An isoleucine on a helix of the target, an anti-sigma factor antagonist from Betaproteobacteria, sits where the heavy and light chains of an antibody Fv meet, surrounded by side chains from both. All structures and outcomes here come from computation, and none has been measured.

Target sequence: MMLNGNFTFESHREFKQATTAALETPGLTELEMDFGAVDYMDSAALGMLLLLNERANGRKVTLINCRGTVKAVLEIANFGKIFEIK

Starting antibody: VH: QVQLQQSGPRLVRPSQTLSLTCAISGDSISKLLSYWSWIRQSPSRGLEWLGRTSVKPGQGNDYAVSVKSRITVNPDTSRNQFTLQLNSVTPEDTALYYCARIDLLSPPASHGFDYWGQGTLVTVSS VL: QSALTQPASVSGSPGQSITISCTGTSSDVSSIGLLSWYQQHPDKAPKVLLYEASKRPSGVSSRFSGSKSGNTASLTISGLQAEDQADYHCSSFFVSQGFVFGGGTKLTVL

This is the structural model for those sequences.
Amino acid sequence: MMLNGNFTFESHREFKQATTAALETPGLTELEMDFGAVDYMDSAALGMLLLLNERANGRKVTLINCRGTVKAVLEIANFGKIFEIK
Amino acid sequence: QVQLQQSGPRLVRPSQTLSLTCAISGDSISKLLSYWSWIRQSPSRGLEWLGRTSVKPGQGNDYAVSVKSRITVNPDTSRNQFTLQLNSVTPEDTALYYCARIDLLSPPASHGFDYWGQGTLVTVSS
Amino acid sequence: QSALTQPASVSGSPGQSITISCTGTSSDVSSIGLLSWYQQHPDKAPKVLLYEASKRPSGVSSRFSGSKSGNTASLTISGLQAEDQADYHCSSFFVSQGFVFGGGTKLTVL
């Protein structure tokens, strides 16, 4: 699943719709979130990722292609203990 | 307003454990994406981050490599406070100790230490 | 030994502008983008002046501004006043080290 542009509160509806559709896929065991086109992430985005992990209910969630300030914010939040970050 | 109030002994003997407490008012230690740190300051080393704790989302603790083998930072949610324990102290641990907060949910996301305790000068001497 | 290097001291006269640099010794330019600046008066705890290199918290004077270029962040104080005499620290997060502070810069107002 690919994210694009700024990952902010304004993205909330689209994020929830896309991740809900993915998590409702029969037999899904893991979800991969591609941040390669994401340049900025605010505090609402961190909250949305935590909610995604709750909704995944033990299924593996991987964040890939994190770079720049997105990567730094995820490290400050210590999200490597919650998500696999590649 | 958020206030961080420190307490603990000011004199500790070498080889003993330094223990300090930071009491929080006007905020909750369990607030989502809040990170509660200990930082010390000495003339020779300047400001030095030691470690932090976070209760939600239950990420546990993170410690500076220089003290990782000797340090524990514990939250106490029932008293809305957190503690520093630094084992096996030497005179080089003599410093002014601060507690401080980062709140990533501040708009826009804050990555700075926005509230600090008043400081506790701890002397390690025999 | 800090990953962040600051000049030991700077000075200026009232009404002037001064700039304090903070340079990363690593190639991780993203850490400079999340850098914070702190003011510390004698016998007081540090107070955050800027975060994310250039953003000002509520209650901080617009005389304090920040910028970044490459691996260097800069704090500029315009309209220098006597109460600006203090120590100034930069800080950011580094993956293998955690939070790191610069060595500090003593500002003297002449």
């Amino acid at each position: 699943m690919m994210l694009n542009g700024n990952f902010t509160f304004e993205s909330h509806r689209e994020f929830k719709q896309a991740t809900t559709a993915a998590l409702e896929t029969p037999g899904l065991t893991e979800l991969e979130m591609d941040f390669g086109a994401v340049d900025y992430m605010d505090s609402a985005a961190l909250g949305m990722l935590l909610l995604l992990n709750e909704r995944a209910n033990g299924r593996k969630v991987t964040l890939i292609n994190c770079r720049g300030t997105v990567k730094a914010v995820l490290e400050i939040a210590n999200f490597g203990k919650i998500f696999e970050i590649k | 307003q958020v206030q961080l109030q420190q307490s603990g002994p000011r004199l500790v003997r070498p080889s003993q454990t330094l223990s300090l407490t930071c009491a929080i008012s006007g905020d909750s230690i369990s607030k989502l994406l809040s990170y509660w740190s200990w930082i010390r300051q000495s003339p020779s080393r300047g400001l030095e981050w030691l470690g932090r704790t976070s209760v939600k989302p239950g990420q546990g603790n993170d410690y500076a490599v220089s003290v990782k083998s000797r340090i524990t930072v514990n939250p106490d949610t029932s008293r809305n406070q957190f503690t520093l324990q630094l084992n096996s102290v030497t005179p080089e641990d003599t410093a002014l100790y601060y507690c401080a907060r980062i709140d990533l949910l501040s708009p826009p996301a804050s990555h700075g230490f926005d509230y600090w305790g008043q400081g506790t000068l701890v002397t390690v001497s025999s | 030994q800090s990953a962040l290097t600051q000049p030991a001291s700077v000075s200026g006269s009232p009404g002037q502008s001064i700039t304090i640099s903070c340079t990363g010794t690593s190639s991780d330019v993203s850490s400079i983008g999340l850098l914070s600046w702190y003011q510390q008066h004698p016998d007081k705890a540090p107070k955050v002046l800027l975060y994310e290199a250039s953003k000002r918290p509520s209650g901080v004077s617009s005389r304090f501004s920040g910028s970044k270029s490459g691996n260097t962040a800069s704090l500029t104080i315009s309209g220098l006043q006597a109460e600006d005499q203090a120590d100034y620290h930069c800080s950011s997060f580094f993956v293998s080290q955690g939070f790191v502070f610069g060595g500090g810069t003593k500002l003297t107002v002449l």

Antibody residues carry H: or L: for the heavy or light chain, while target residues, such as that isoleucine, Ile76, have no prefix. Numbering is sequential along each chain.

What does H:R52F do, given that H:Arg52 hydrogen-bonds to the backbone of Ile76? Predicted binding is reduced relative to the start, and the mutant cannot be placed reliably on the target. Phenylalanine's side chain has no hydrogen-bond donor, so loss of that bond is the likely cause.

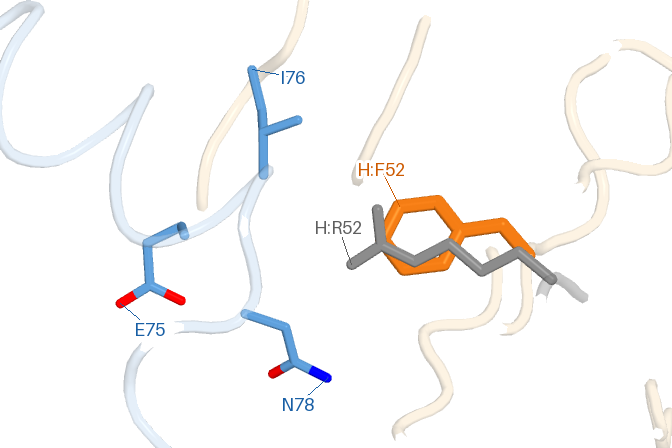
H:R52F beside Glu75, Ile76 and Asn78, with the old side chain gray, the new one orange and target residues blue. Dashes in these pictures mark polar contacts in a single prediction; only those that persist from model to model count as bonds in the text.

How does H:N61Q/H:L104Y fare, when H:Asn61 bonds through its backbone to Lys81 and H:Leu104 rests against Leu46, Ile76 and Ala77? It is predicted to bind more weakly. H:Gln61 only grazes Lys81, and H:Tyr104 keeps Ile76 and Ala77 but loses Leu46, although L:Val95 gains contact with Glu75. Tyrosine may fit this nonpolar patch less well than leucine, but either mutation could be responsible.

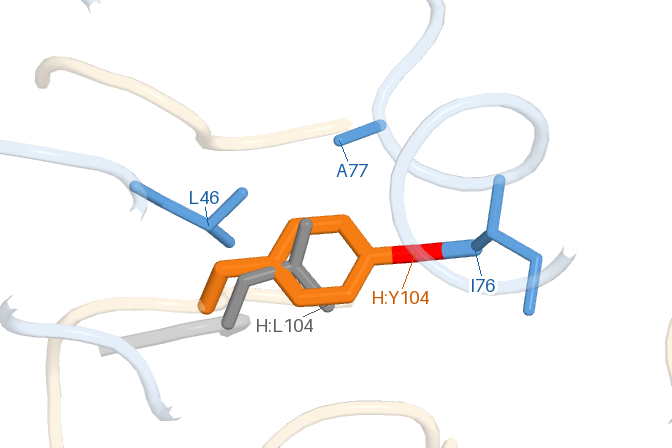
H:L104Y with Leu46, Ile76 and Ala77.

H:Leu33 lies against Leu46, Leu50 and Phe79, H:Tyr35 touches Ala77 and bonds to its backbone, and H:Arg52 bonds to Ile76. What follows from H:L33R/H:Y35L/H:R52W? Predicted affinity decreases sharply, and no dependable structure emerges. Putting a charge into a hydrophobic patch while replacing the backbone-bonding side chains is plausibly costly, though the effects cannot be separated.

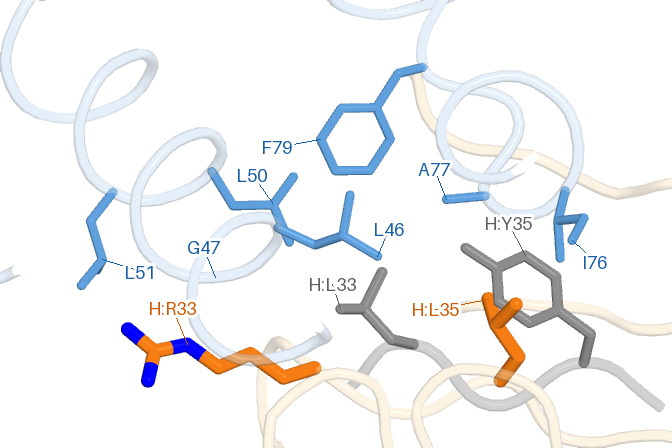
H:L33R and H:Y35L near Leu46, Leu50, Ala77 and Phe79.

What about H:L33N/H:H111G/L:L34I, which changes the same H:Leu33, along with H:His111 on Val73 and Ile76 and L:Leu34 on Ala72 and Val73? Predicted binding is greatly reduced, and the complex is too uncertain to show contacts. Polar asparagine probably suits the leucine patch poorly, and glycine leaves no side chain to cover Ile76, but no single mutation can be blamed.

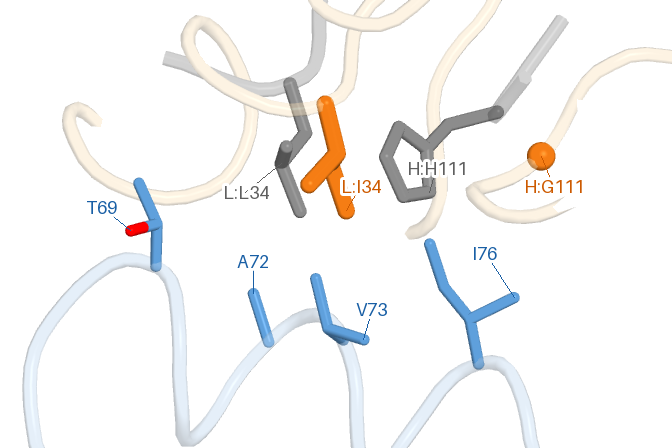
L:L34I and H:H111G with Thr69, Ala72, Val73 and Ile76.

With H:Tyr35 on Ala77 and L:Leu34 on Ala72 and Val73, what is the effect of H:Y35I/L:L34W? Predicted affinity decreases. The antibody shifts, with H:Ile35 on Ile76 and L:Trp34 touching Tyr40, Asp42, Ser43 and Val73 while bonding to the Met41 backbone. L:Glu52 gains a bond to Ser43 but approaches the like-charged Asp42, and heavy-chain contacts with Leu46 and Leu50 are lost. The new contacts apparently do not repay this disturbance.

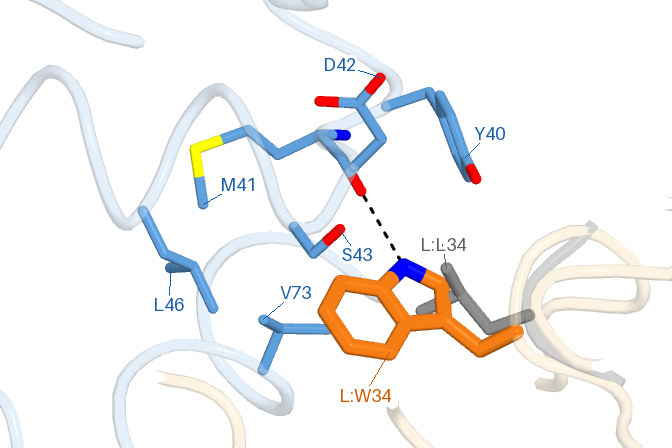
L:L34W among Tyr40, Met41, Asp42, Ser43 and Val73, with the old antibody laid onto the new pose.

H:Gln59 brushes Lys81, and H:Leu105 leans on Ser43. Where does H:Q59K/H:L105H leave the design? Predicted binding is essentially unchanged, so the start remains the running best. H:Lys59 finds no lasting partner and H:His105 makes only slight contact with Ser43, which suggests that neither position bears much load.

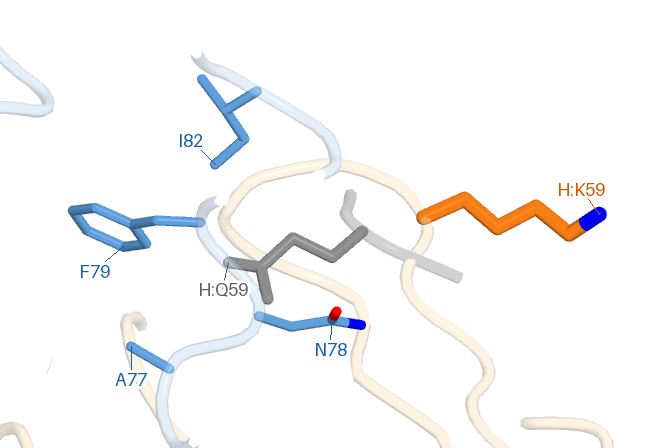
H:Q59K with Ala77, Asn78, Phe79 and Ile82.

What happens with H:L33G/H:Q59P/H:H111T, which replaces the leucine on Leu46, Leu50 and Phe79, the glutamine near Lys81 and the histidine on Val73 and Ile76? The mutant is predicted to bind more weakly. H:Gly33 scarcely reaches Leu50, H:Thr111 keeps only Ile76, and the antibody moves enough to take H:Leu104 off Ile76. Lost packing probably outweighs new contacts elsewhere with Gly47 and Ser43.

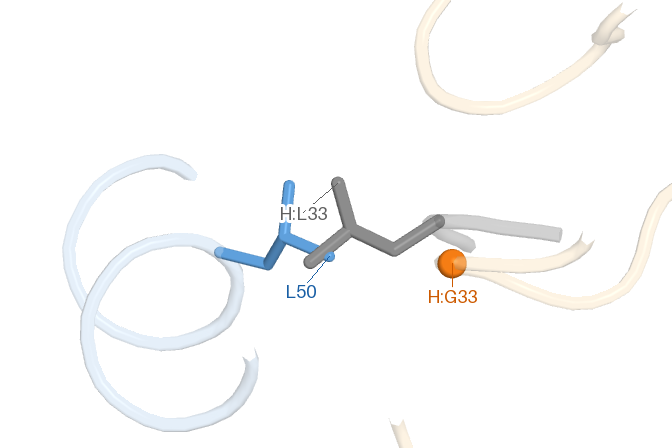
H:L33G beside Leu50, with the old antibody laid onto the new pose.

How does H:R52Y/L:L34V compare, given the arginine's bond to the Ile76 backbone and the leucine's contact with Ala72 and Val73? Predicted affinity stays about level, and the mutant is not kept. H:Tyr52 makes the same backbone bond, L:Val34 touches Ala72 and Ile76, and H:Asn61 loses its bond to Lys81. The contrast with phenylalanine, which lacks only the hydroxyl, suggests that a well-placed donor matters more than charge at H:52.

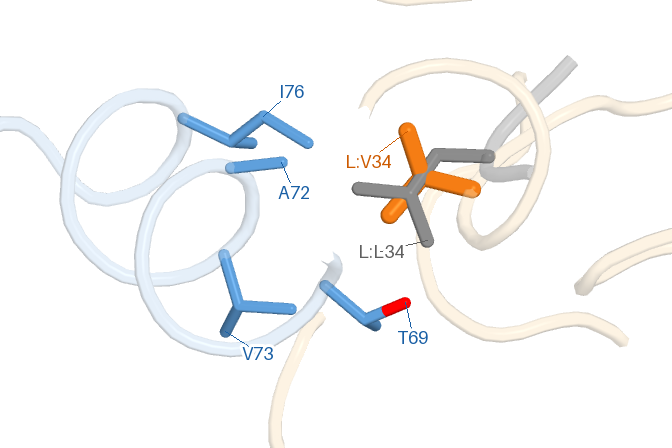
L:L34V with Thr69, Ala72, Val73 and Ile76.

H:Tyr35 and H:Arg52 bond to the target backbone, and H:Leu104 covers Leu46, Ile76 and Ala77. What comes of H:Y35F/H:R52A/H:L104F? There is a large decrease in predicted affinity, with no trustworthy placement of the antibody. Neither replacement at H:35 or H:52 can donate a side-chain hydrogen bond, and a ring at H:104 may crowd the site, but their shares of the loss are unknown.

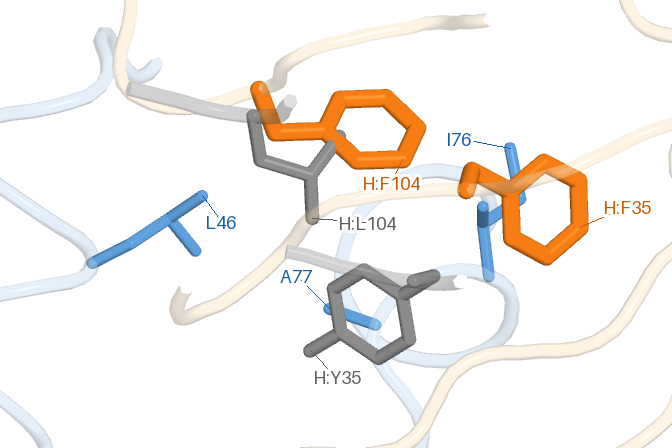
H:L104F and H:Y35F with Leu46, Ile76 and Ala77.

On the light chain, L:Ser30 touches Gly68 and L:Phe93 lies over Glu75 and Ile76. What does L:S30Y/L:F93R bring? Predicted binding is reduced. L:Arg93 keeps those neighbours and forms a salt bridge with Glu75, and L:Ser31 bonds to Thr69, but L:Tyr30 has no stable contact. The salt bridge may not offset the cost of placing a charge beside Ile76, or tyrosine may be too large to sit at Gly68.

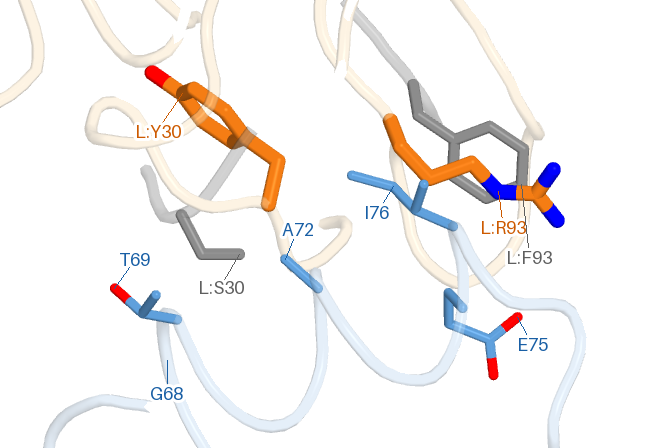
L:F93R and L:S30Y with Gly68, Thr69, Glu75 and Ile76.

What of H:Y35F/H:I102M, where the tyrosine touches and bonds to Ala77 and the isoleucine has no consistent target contact? Predicted binding is improved, and this mutant becomes the running best. H:Phe35 stays against Ala77 without the hydrogen bond, H:Met102 just reaches Ile76, and the H:Asn61 bond to Lys81 disappears. The hydroxyl therefore seems dispensable, but the contacts do not explain the gain or assign it to either mutation.

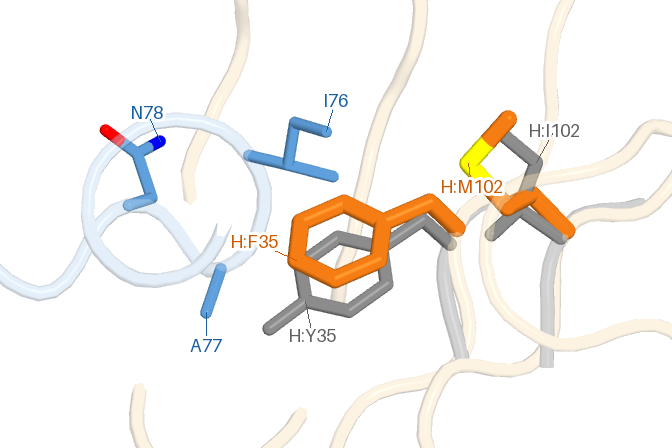
H:Y35F and H:I102M with Ile76, Ala77 and Asn78.

In this running best, L:Gly33 only skims Thr69. What does L:G33E change? Predicted binding is about the same, and the mutation is not retained. L:Glu33 and L:Ser30 both settle against Thr69, but added contact at this edge of the site seems to be worth little by itself.

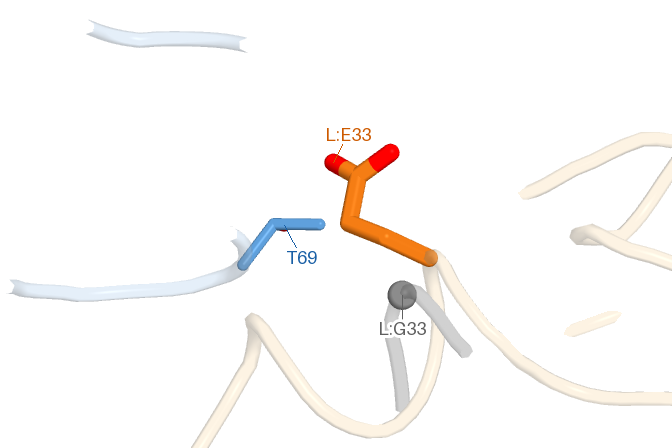
L:G33E beside Thr69.

How does the design respond to L:S30A, at the serine touching Gly68? Predicted affinity holds steady, leaving the running best in place. L:Ala30 touches Gly68 and Thr69, so a small side chain appears to serve with or without a hydroxyl.

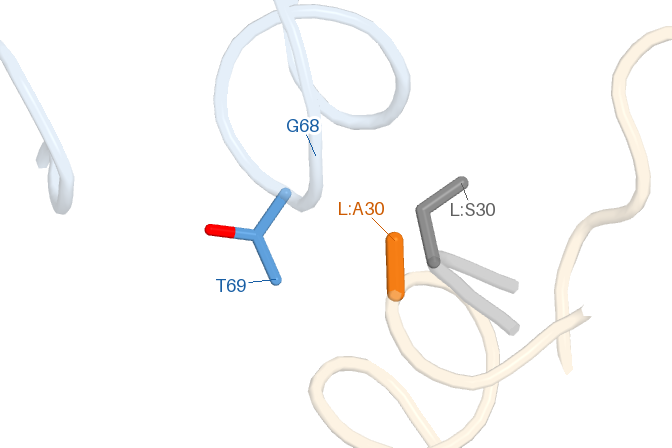
L:S30A with Gly68 and Thr69.

L:Val95 rests against Glu75 in the running best. What is the result of L:V95S? The mutant is predicted to bind more tightly and is carried forward. L:Ser95 hydrogen-bonds to Glu75. As the only mutation, it earns the credit, probably because a hydroxyl suits an acidic neighbour better than valine's methyl groups do.

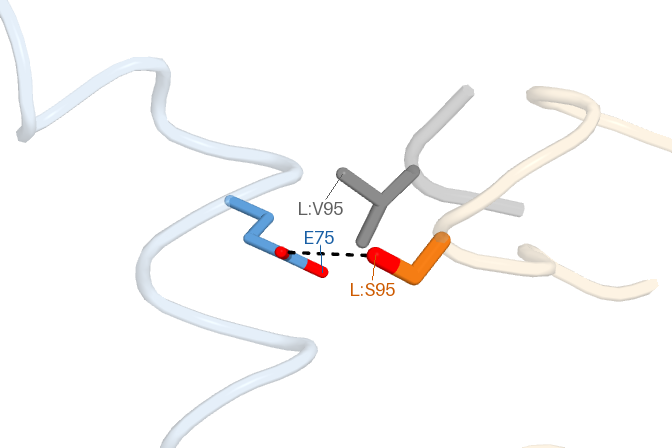
L:V95S beside Glu75.

Now H:Gly58 lightly touches Lys81, L:Ser30 sits on Gly68 and Thr69, and L:Gly33 has no regular partner. What does H:G58V/L:S30A/L:G33E do? Predicted affinity increases, making this the running best. H:Val58 grazes Ile82, L:Ala30 keeps the serine's contacts, L:Glu33 meets Thr69, and H:Pro57 regains contact with Leu50. Each light-chain mutation was neutral alone, so valine may help by positioning the adjacent proline. However, the light-chain pair could also act together, or differently in the presence of L:Ser95.

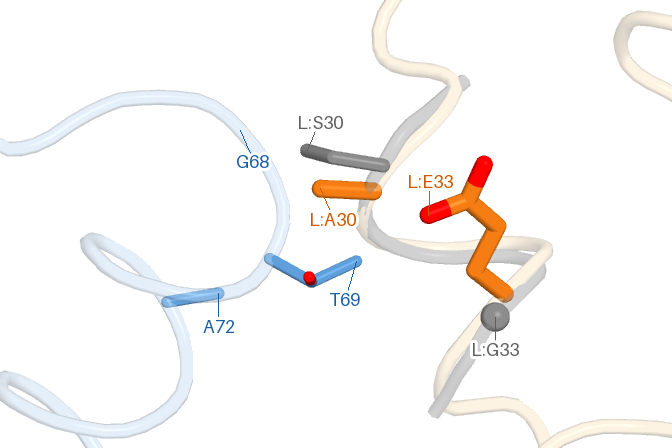
L:S30A and L:G33E with Gly68, Thr69 and Ala72.

The best design overall carries H:Y35F/H:G58V/H:I102M/L:S30A/L:G33E/L:V95S. It is predicted to bind far more tightly than the start, and its interface is modelled with confidence.

Final antibody: VH: QVQLQQSGPRLVRPSQTLSLTCAISGDSISKLLSFWSWIRQSPSRGLEWLGRTSVKPVQGNDYAVSVKSRITVNPDTSRNQFTLQLNSVTPEDTALYYCARMDLLSPPASHGFDYWGQGTLVTVSS VL: QSALTQPASVSGSPGQSITISCTGTSSDVASIELLSWYQQHPDKAPKVLLYEASKRPSGVSSRFSGSKSGNTASLTISGLQAEDQADYHCSSFFSSQGFVFGGGTKLTVL

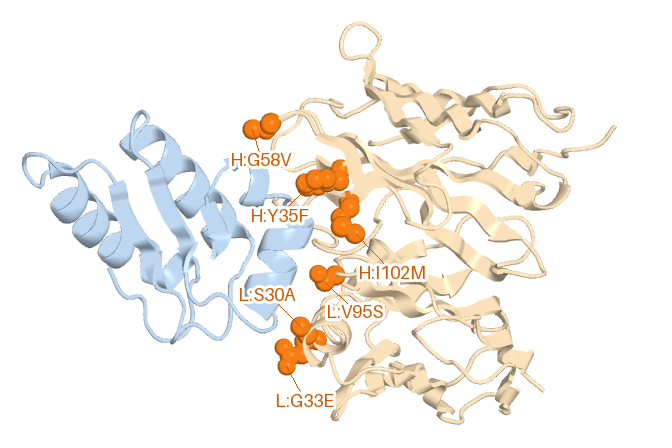
The whole final complex, with the target pale blue, the antibody pale orange and side chains that differ from the start as orange spheres.

The predictions favor a largely hydrophobic cover over Ile76 and Ala77, supplied by H:Phe35, H:Leu104, H:His111, L:Phe93 and L:Phe99. They also favor a donor at H:52, arginine or tyrosine, that reaches the Ile76 backbone. The patch around Leu46, Leu50 and Phe79 suits nonpolar partners such as H:Leu32, H:Leu33 and H:Pro57, while Ala72 and Val73 suit a modest aliphatic side chain at L:34.

Toward the rim, the favored design offers L:Ser95 to Glu75, keeps L:30 small and lays L:Glu33 against Thr69. Its model also shows hydrogen bonds from H:Asp62 to Asn78 and from L:Glu52 and L:Lys55 to Tyr40.

The clearest thing to avoid is losing the donor at H:52. On the weaker evidence of combined mutations, the predictions also disfavor polar residues or glycine at H:33, aliphatic replacements at H:35, rings at H:104, smaller residues at H:111, bulk at L:30 or L:34, and arginine at L:93, even though it makes a salt bridge.